Mutating a nanobody against UPF0102 protein OLEAN_C30370

We start with a nanobody of 124 residues, modelled with two of its loops, CDR2 and CDR3, against the C-terminal strand and nearby loops of UPF0102 protein OLEAN_C30370. All structures and outcomes here come from computation, not experiment.

The target: MWFSQEDKRTDKRIKGDDKERLAEDYLLTDKGFSLIERNFLCKSGEIDLIMKDQDYLVFIEVRYRENKEFGGALASITVSKQKKLRRAAEYYLLQHFGNTPPPCRFDVVGIEGQDEILWIKNAF

The starting design: QVQLQESGGGLVQAGGSLRLSCAASGRTSSIKSMGWFRQAPGKEREFVAAVIWSSGYTYYADSVKGRFTISRDNAKNTVFLQMNSLKPEDTAVYYCAGLNPGYISRDADDYDYWGKGTQVTVSS

Folding the sequences together gives this model.
């Protein structure tokens, strides 16, 4: 249980949501994306953000890092995670676009410390 | 106007090492990330590694991770690619690429500036 008996205002899930909003705002404000959906969930997995960049539908994984990681750990999404994201994206595309999906891609946004944002476009 | 010039290519035996350099000149302030692509005969140009200039954050293709290291020298506007444990499959023309926005992309079409390429040949 992540609630204490008296203090239930903050937990790790709330902090995770704040980092997703930081990534969302960065892409909206600084990079000209538009938001389509947050936290798409299906049996195959979850997609943190679904946004549009010009003609591209962009599926976005947001990752948080406390400190600098060695060897690009932020950009290394496991093969298992990549498969789940691809399956979730396939369900989304079929549900919303059927046989005529737009061009799409997967991006990763890493956040280090409080506000260092690292965007990996077309990460996988 | 920006010019990118690669050097350091050549012939090396499998298991050997090479170090590539890419010097940027001209309006270098317009480059916010730099990296390397390679193209083997009959194949499409593929992403190898890149670095975001301001943060020093790096990203690698899975096929080279652990064997190649990208680094930068801010004073000389130069990026380096240290290639260790080379395999015949690494044989390609290696191209230096620069991107105006400060993100990394695996899509060659996103890159604004290109060098002429340097040949790397790994013999068995």
């Amino acid at each position: 249980m992540w609630f204490s008996q008296e203090d239930k205002r903050t937990d790790k899930r709330i902090k995770g949501d704040d980092k997703e909003r930081l990534a969302e705002d960065y892409l909206l404000t600084d990079k000209g994306f538009s938001l389509i959906e947050r936290n798409f969930l299906c049996k195959s997995g979850e997609i943190d953000l679904i946004m549009k960049d010009q003609d591209y539908l962009v599926f976005i994984e947001v990752r948080y890092r406390e400190n600098k990681e060695f060897g690009g750990a932020l950009a290394s999404i496991t093969v298992s995670k990549q498969k789940k994201l691809r399956r979730a994206a396939e369900y989304y595309l079929l549900q919303h676009f059927g046989n005529t999906p737009p061009p799409c891609r997967f991006d990763v946004v890493g956040i280090e410390g409080q506000d260092e944002i690292l965007w990996i476009k077309n990460a996988f | 106007q920006v010019q990118l010039q690669e050097s350091g290519g050549g012939l090396v035996q499998a298991g050997g090492s090479l170090r590539l350099s890419c010097a940027a000149s001209g309006r270098t302030s317009s480059i916010k990330s730099m990296g390397w692509f390679r193209q083997a005969p009959g194949k499409e140009r593929e992403f190898v590694a890149a670095v975001i200039w301001s943060s020093g954050y790096t990203y690698y293709a899975d096929s080279v991770k652990g064997r190649f290291t990208i680094s930068r020298d801010n004073a000389k506007n130069t990026v380096f690619l240290q290639m260790n444990s080379l395999k015949p499959e690494d044989t390609a023309v290696y191209y230096c690429a620069g991107l105006n926005p400060g993100y990394i992309s695996r899509d060659a079409d996103d890159y604004d500036y290109w060098g002429k390429g340097t040949q790397v040949t790994v013999s068995s």

Numbering is sequential along each chain, not by an antibody scheme. In CDR3, I104 and R106 pair backbone to backbone with the target's strand at W119 and K121. The binder's Y103 packs on those same residues, and its D110 forms a salt bridge with K121. In CDR2, Y57 hydrogen-bonds to the backbone of the target's L74 and A75, while Y59 rests on the target's I120. This is our first working design, and mutations are always in the binder.

1. Y57N with R106M is a probable impairment, and a large one. Y57 had packed on the target's L74 and L118, and R106 had hydrogen-bonded to its backbone from K121 to A123. Asparagine has less reach and methionine has no charge, but the variant finds no reliable placement, so we cannot tell which matters.

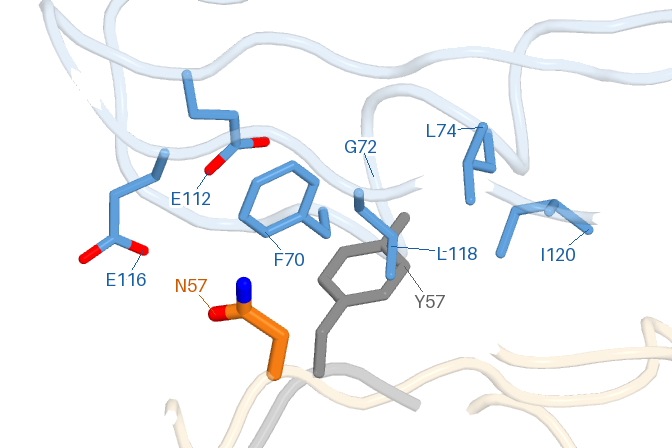
Y57N near the target's L74, E112 and L118, with the old side chain in gray, the new one in orange and target residues in blue. Here and below, any dashes link polar atoms that lie close in one sampled model; only those that persist from model to model count as bonds in the text.

2. The complex with the A108S and Y111W variant is predicted to be about as tight as with the working design. Neither CDR3 position touches the target steadily, before or after, which may explain the tolerance. Elsewhere, the binder's Y57 trades the target's L74 for E112 and E116. We keep neither mutation.

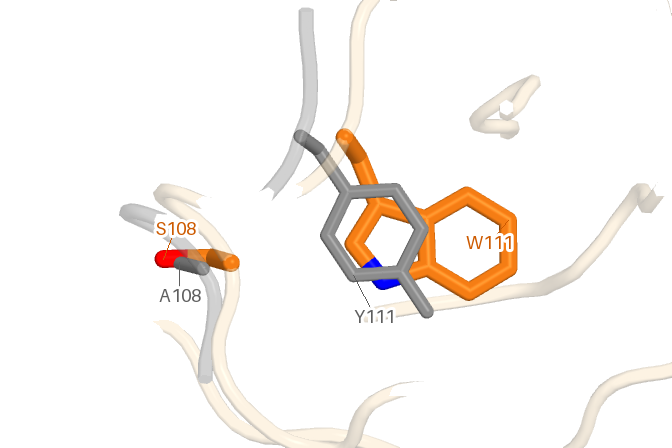
A108S and Y111W, with no target residue close enough to be drawn.

3. S55W with Y103W gives a worse predicted binder. S55, in CDR2, had only grazed the target's E116 and L118, while Y103 lay against W119 and K121. The tryptophans may be too bulky, though the modelled pose is too uncertain to show it.

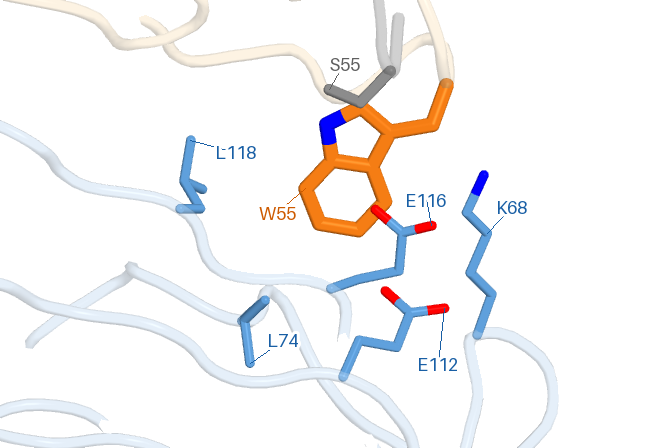
S55W beside the target's E112, E116 and L118.

4. Carrying Y57L and T58S, the binder is improved in predicted binding. Leucine gives up the tyrosine's hydrogen bonds and packs on the target's E112 and L118. S58 pairs its backbone with the target's L74, where threonine had no steady contact. The binder also gains contacts from I52 to L118, Y60 to A73 and D62 to S76. Smaller side chains may let CDR2 settle closer. Both mutations enter the working design.

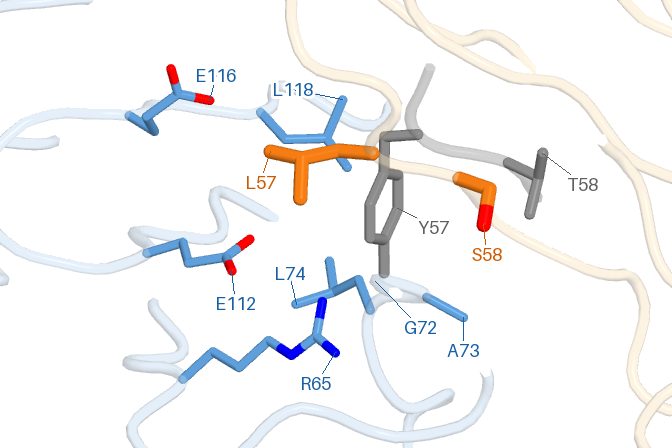
Y57L and T58S near the target's A73, L74, E112 and L118.

5. Predicted binding, given S58T and D110S, drops sharply, and no dependable pose remains. Position 58, whose backbone paired with the target's L74, gets its branched side chain back. Position 110 loses the charge that met the target's K121. Either could be responsible.

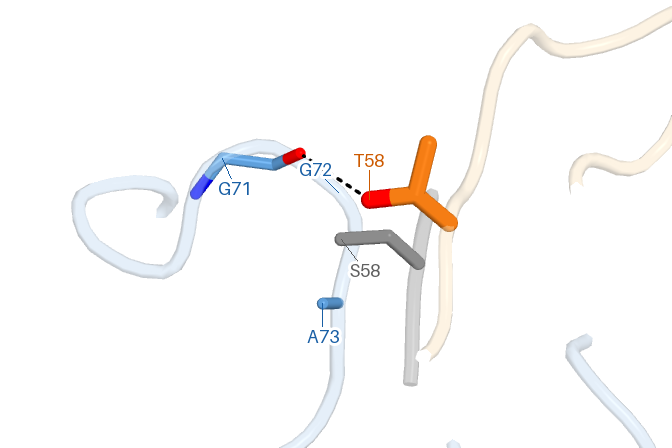
S58T beside the target's G71, G72 and A73.

6. I104Q with D110Y is likely a severe impairment. I104 had packed on the target's L118 and I120, a greasy patch that should suit polar glutamine poorly. Tyrosine cannot replace the salt bridge to the target's K121. These are inferences, since the variant does not dock convincingly.

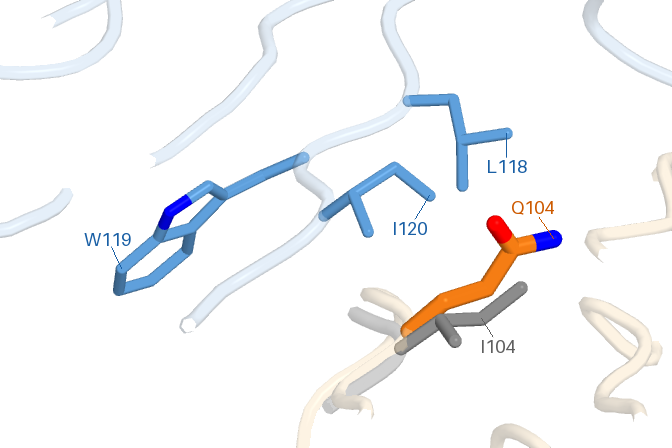
I104Q, laid onto the earlier design's pose, with the target's L118, W119 and I120.

7. The Y59F and D110F variant is predicted to bind far less tightly than the working design. Y59 had packed on the target's L74 and I120 and hydrogen-bonded to the backbone of A123. Phenylalanine keeps the ring but lacks the hydroxyl, and at 110 it removes the acid facing the target's K121. The placement becomes unreliable.

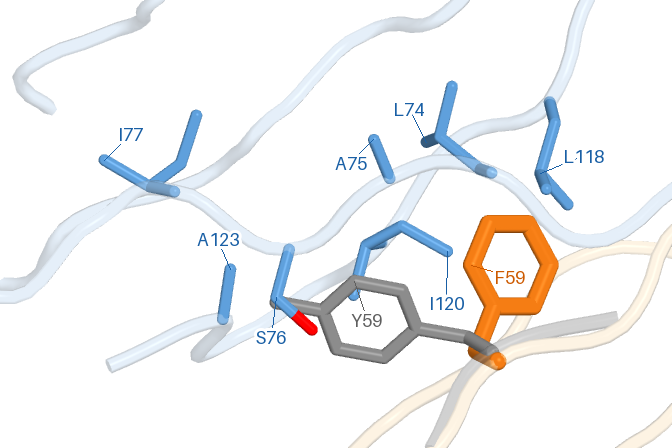
Y59F, laid onto the earlier design's pose, near the target's L74, I120 and A123.

8. L57I with S105D makes a much worse binder in the model, with no settled pose. Isoleucine branches closer to the backbone than leucine and may fit differently against the target's E112 and L118. The binder's S105 only brushed the target's K121 and N122, so the old contacts say little about an aspartate there.

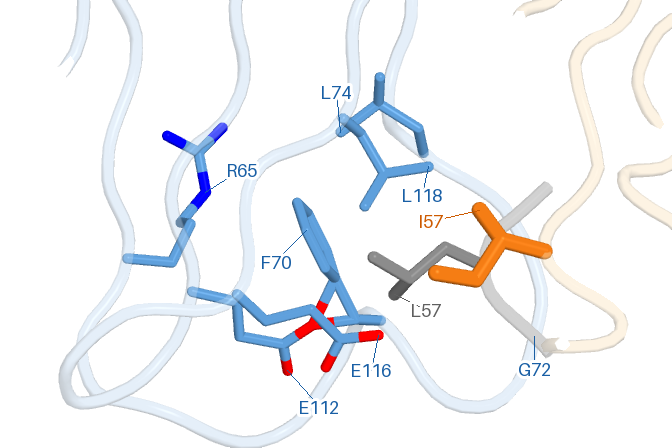
L57I near the target's L74, E112 and L118.

9. With S58M and S105Q, the binder is badly impaired in computed binding. Both serines grow longer, one where CDR2 meets the target's L74, the other at the fringe of K121 and N122. Crowding is plausible, but we have no trustworthy pose in which to check.

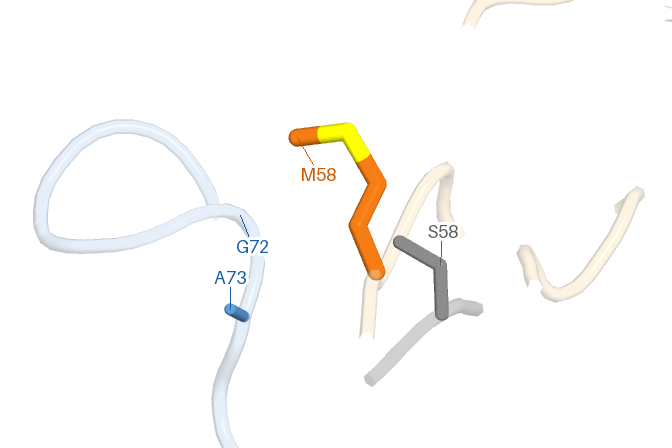
S58M beside the target's G72 and A73.

10. Given S55A and Y103F, expected binding falls steeply and the pose becomes uncertain. Each mutation merely removes a hydroxyl. S55 scarcely reached the target's E116, and phenylalanine could in principle pack on W119 and K121 as Y103 did. The contacts do not explain this result.

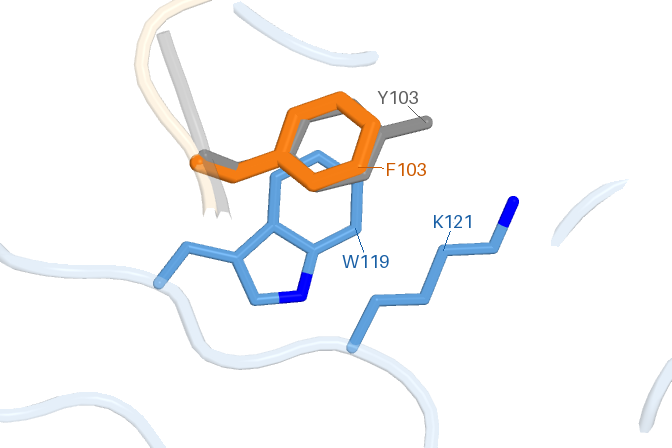
Y103F with the target's W119 and K121.

11. L57D with S58N is a probable impairment, again large, with no clear docking position. Aspartate puts a negative charge where leucine packed on the target's acidic E112 and nonpolar L118, which should suit neither. Asparagine might also disturb the backbone pairing with the target's L74.

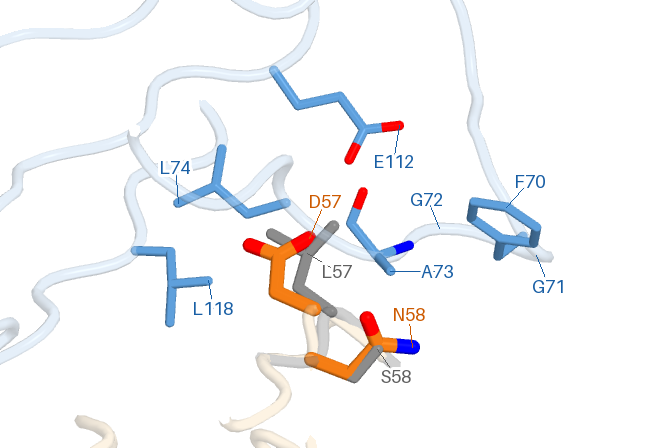
L57D and S58N, laid onto the earlier design's pose, near the target's L74, E112 and L118.

12. The complex with the S58D and R106S variant is predicted to be less tight than with the working design. This time we can see the contacts. D58 loses the backbone bond to the target's L74 and only grazes L118, and the binder's Y60 leaves A73. S106 keeps the backbone pairing with the target's K121 and hydrogen-bonds to N122, though arginine's packing is gone. The loss may lie mainly in CDR2, but the mutations are not separated.

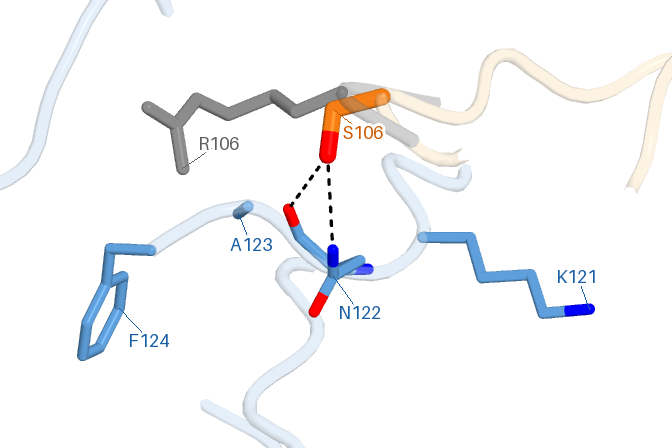
R106S with the target's K121, N122 and A123.

13. G56H with R106E yields a far worse predicted binder that cannot be placed with confidence. The binder's G56 sat at the edge of the target's G71 and G72, where there may be little room for a ring. Glutamate reverses the charge of a side chain that packed on the target's N122 and A123.

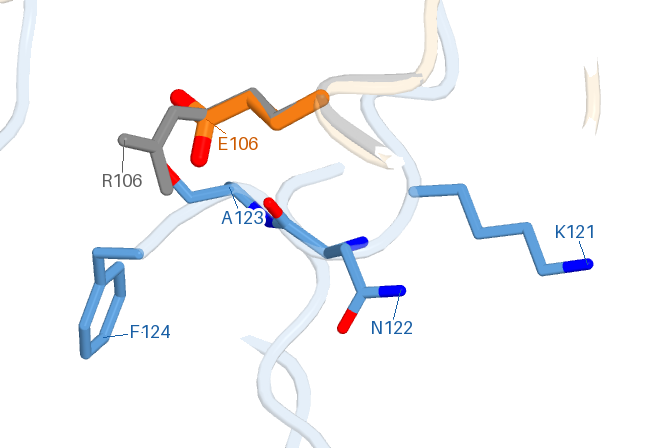
R106E, laid onto the earlier design's pose, near the target's K121, N122 and A123.

14. Carrying L57Y and D110S, the binder is heavily impaired in predicted binding, and its pose is unresolved. Tyrosine replaces the leucine on the target's E112 and L118, yet it was accommodated in the starting design. That points toward the lost salt bridge with the target's K121, although position 58 has changed since then.

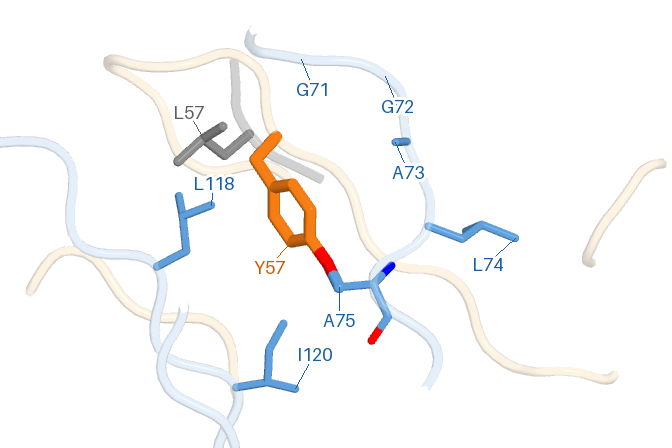
L57Y near the target's L74, A75 and L118.

15. Modelled binding, given Y103V and D110W, drops a long way, leaving no credible pose. Valine offers the target's W119 and K121 less surface than tyrosine, and tryptophan cannot balance the lysine's charge. Every variant so far lacking the binder's D110 has fared badly, though always alongside another mutation.

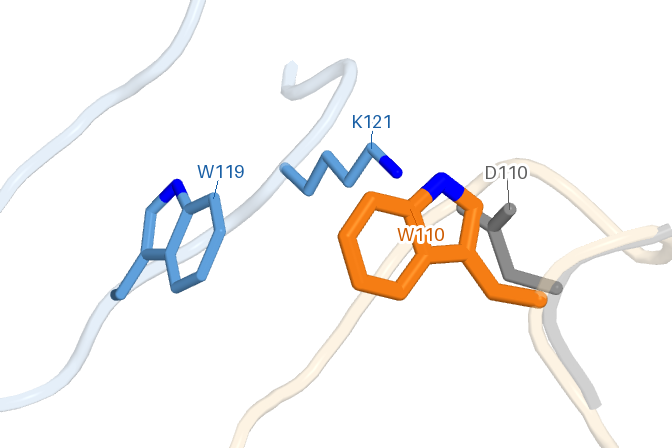
D110W, laid onto the earlier design's pose, with the target's W119 and K121.

16. R106G with D107F is a probable improvement, and a large one. Glycine gives up packing on the target's N122 and A123 but keeps the backbone bond to K121. Where D107 hardly touched the target's N122, phenylalanine packs on its R105, K121 and N122. Long basic side chains can cradle a ring, and glycine may give the loop freedom to present it. Elsewhere, the binder's Y59 gains packing on A123, and its K65 meets the target's S76 as D62 lets go. The pair joins the working design.

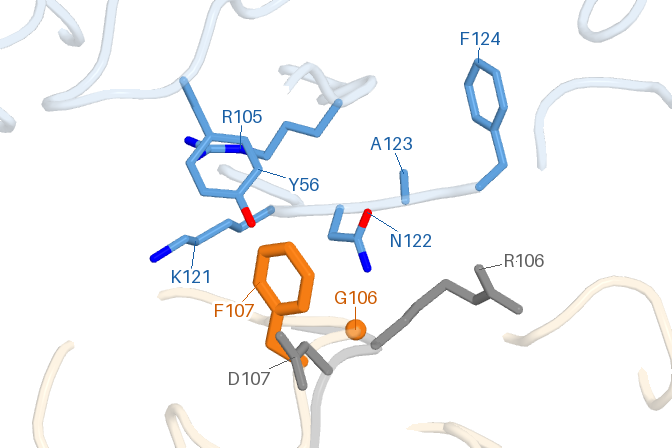
R106G and D107F near the target's R105, K121, N122 and A123.

17. The Y59M and F107N variant is expected to bind much less tightly than the working design. One ring leaves the target's I120 and A123, and the other leaves its R105, K121 and N122. Lost aromatic packing is a reasonable guess, though no firm pose supports it.

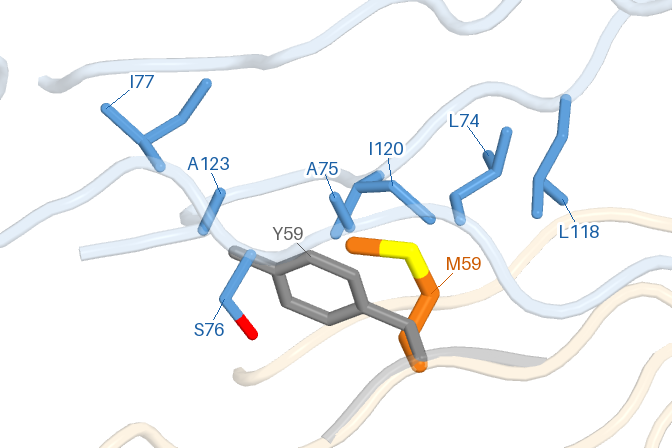
Y59M near the target's L74, I120 and A123.

18. Y59F with Y103V is a much worse binder by prediction, with no well-defined placement. Phenylalanine could still cover the target's I120 and A123, whereas valine removes the ring from its W119 and K121. Each mutation has already appeared in a poor variant, so we cannot single one out.

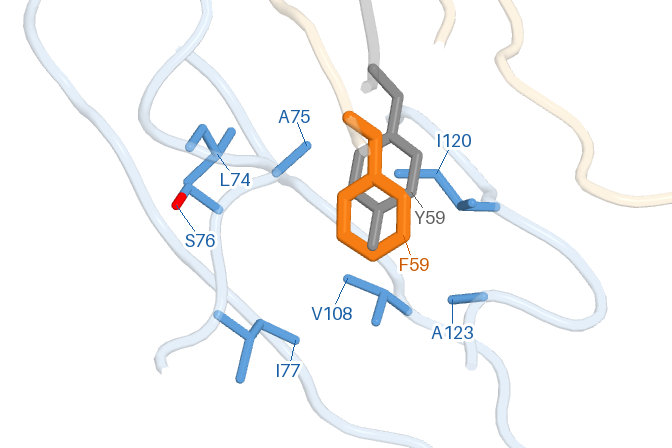
Y59F near the target's I77, I120 and A123.

The best design overall is variant 16, carrying Y57L, T58S, R106G and D107F. Its predicted binding is far better than the starting design's, and the modelled interface is moderately confident.

The final design: QVQLQESGGGLVQAGGSLRLSCAASGRTSSIKSMGWFRQAPGKEREFVAAVIWSSGLSYYADSVKGRFTISRDNAKNTVFLQMNSLKPEDTAVYYCAGLNPGYISGFADDYDYWGKGTQVTVSS

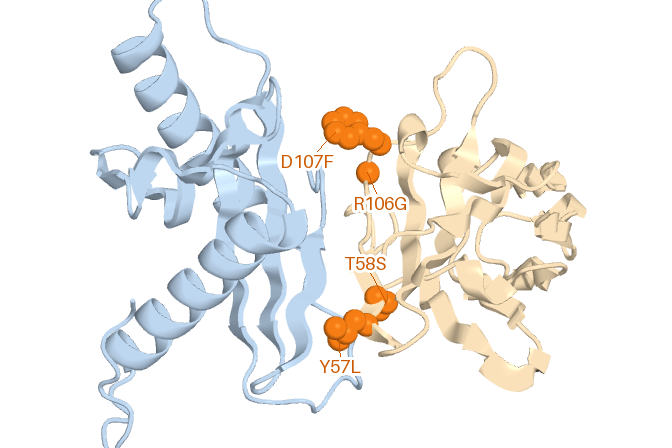
The whole final complex, with the target pale blue, the binder pale orange and side chains that differ from the start as orange spheres.

So what does this target want? The predictions favor a CDR3 that pairs its backbone with the target's strand at W119 and K121, through binder positions 104 and 106, with a nonpolar isoleucine at 104 covering L118 and I120. They favor surrounding the target's K121 with tyrosine at 103, aspartate at 110 and phenylalanine at 107, the last accompanied by glycine at 106. In CDR2, they favor leucine at 57 against the target's L118, a small serine at 58 whose backbone meets G72 and L74, and tyrosine at 59 over I120 and A123.

They argue against removing the acid at 110, replacing either tyrosine, putting an acid at 57 or 58, and adding bulk at 55, 56 or 58. Because the mutations all came in pairs, these preferences describe combinations more securely than any single residue.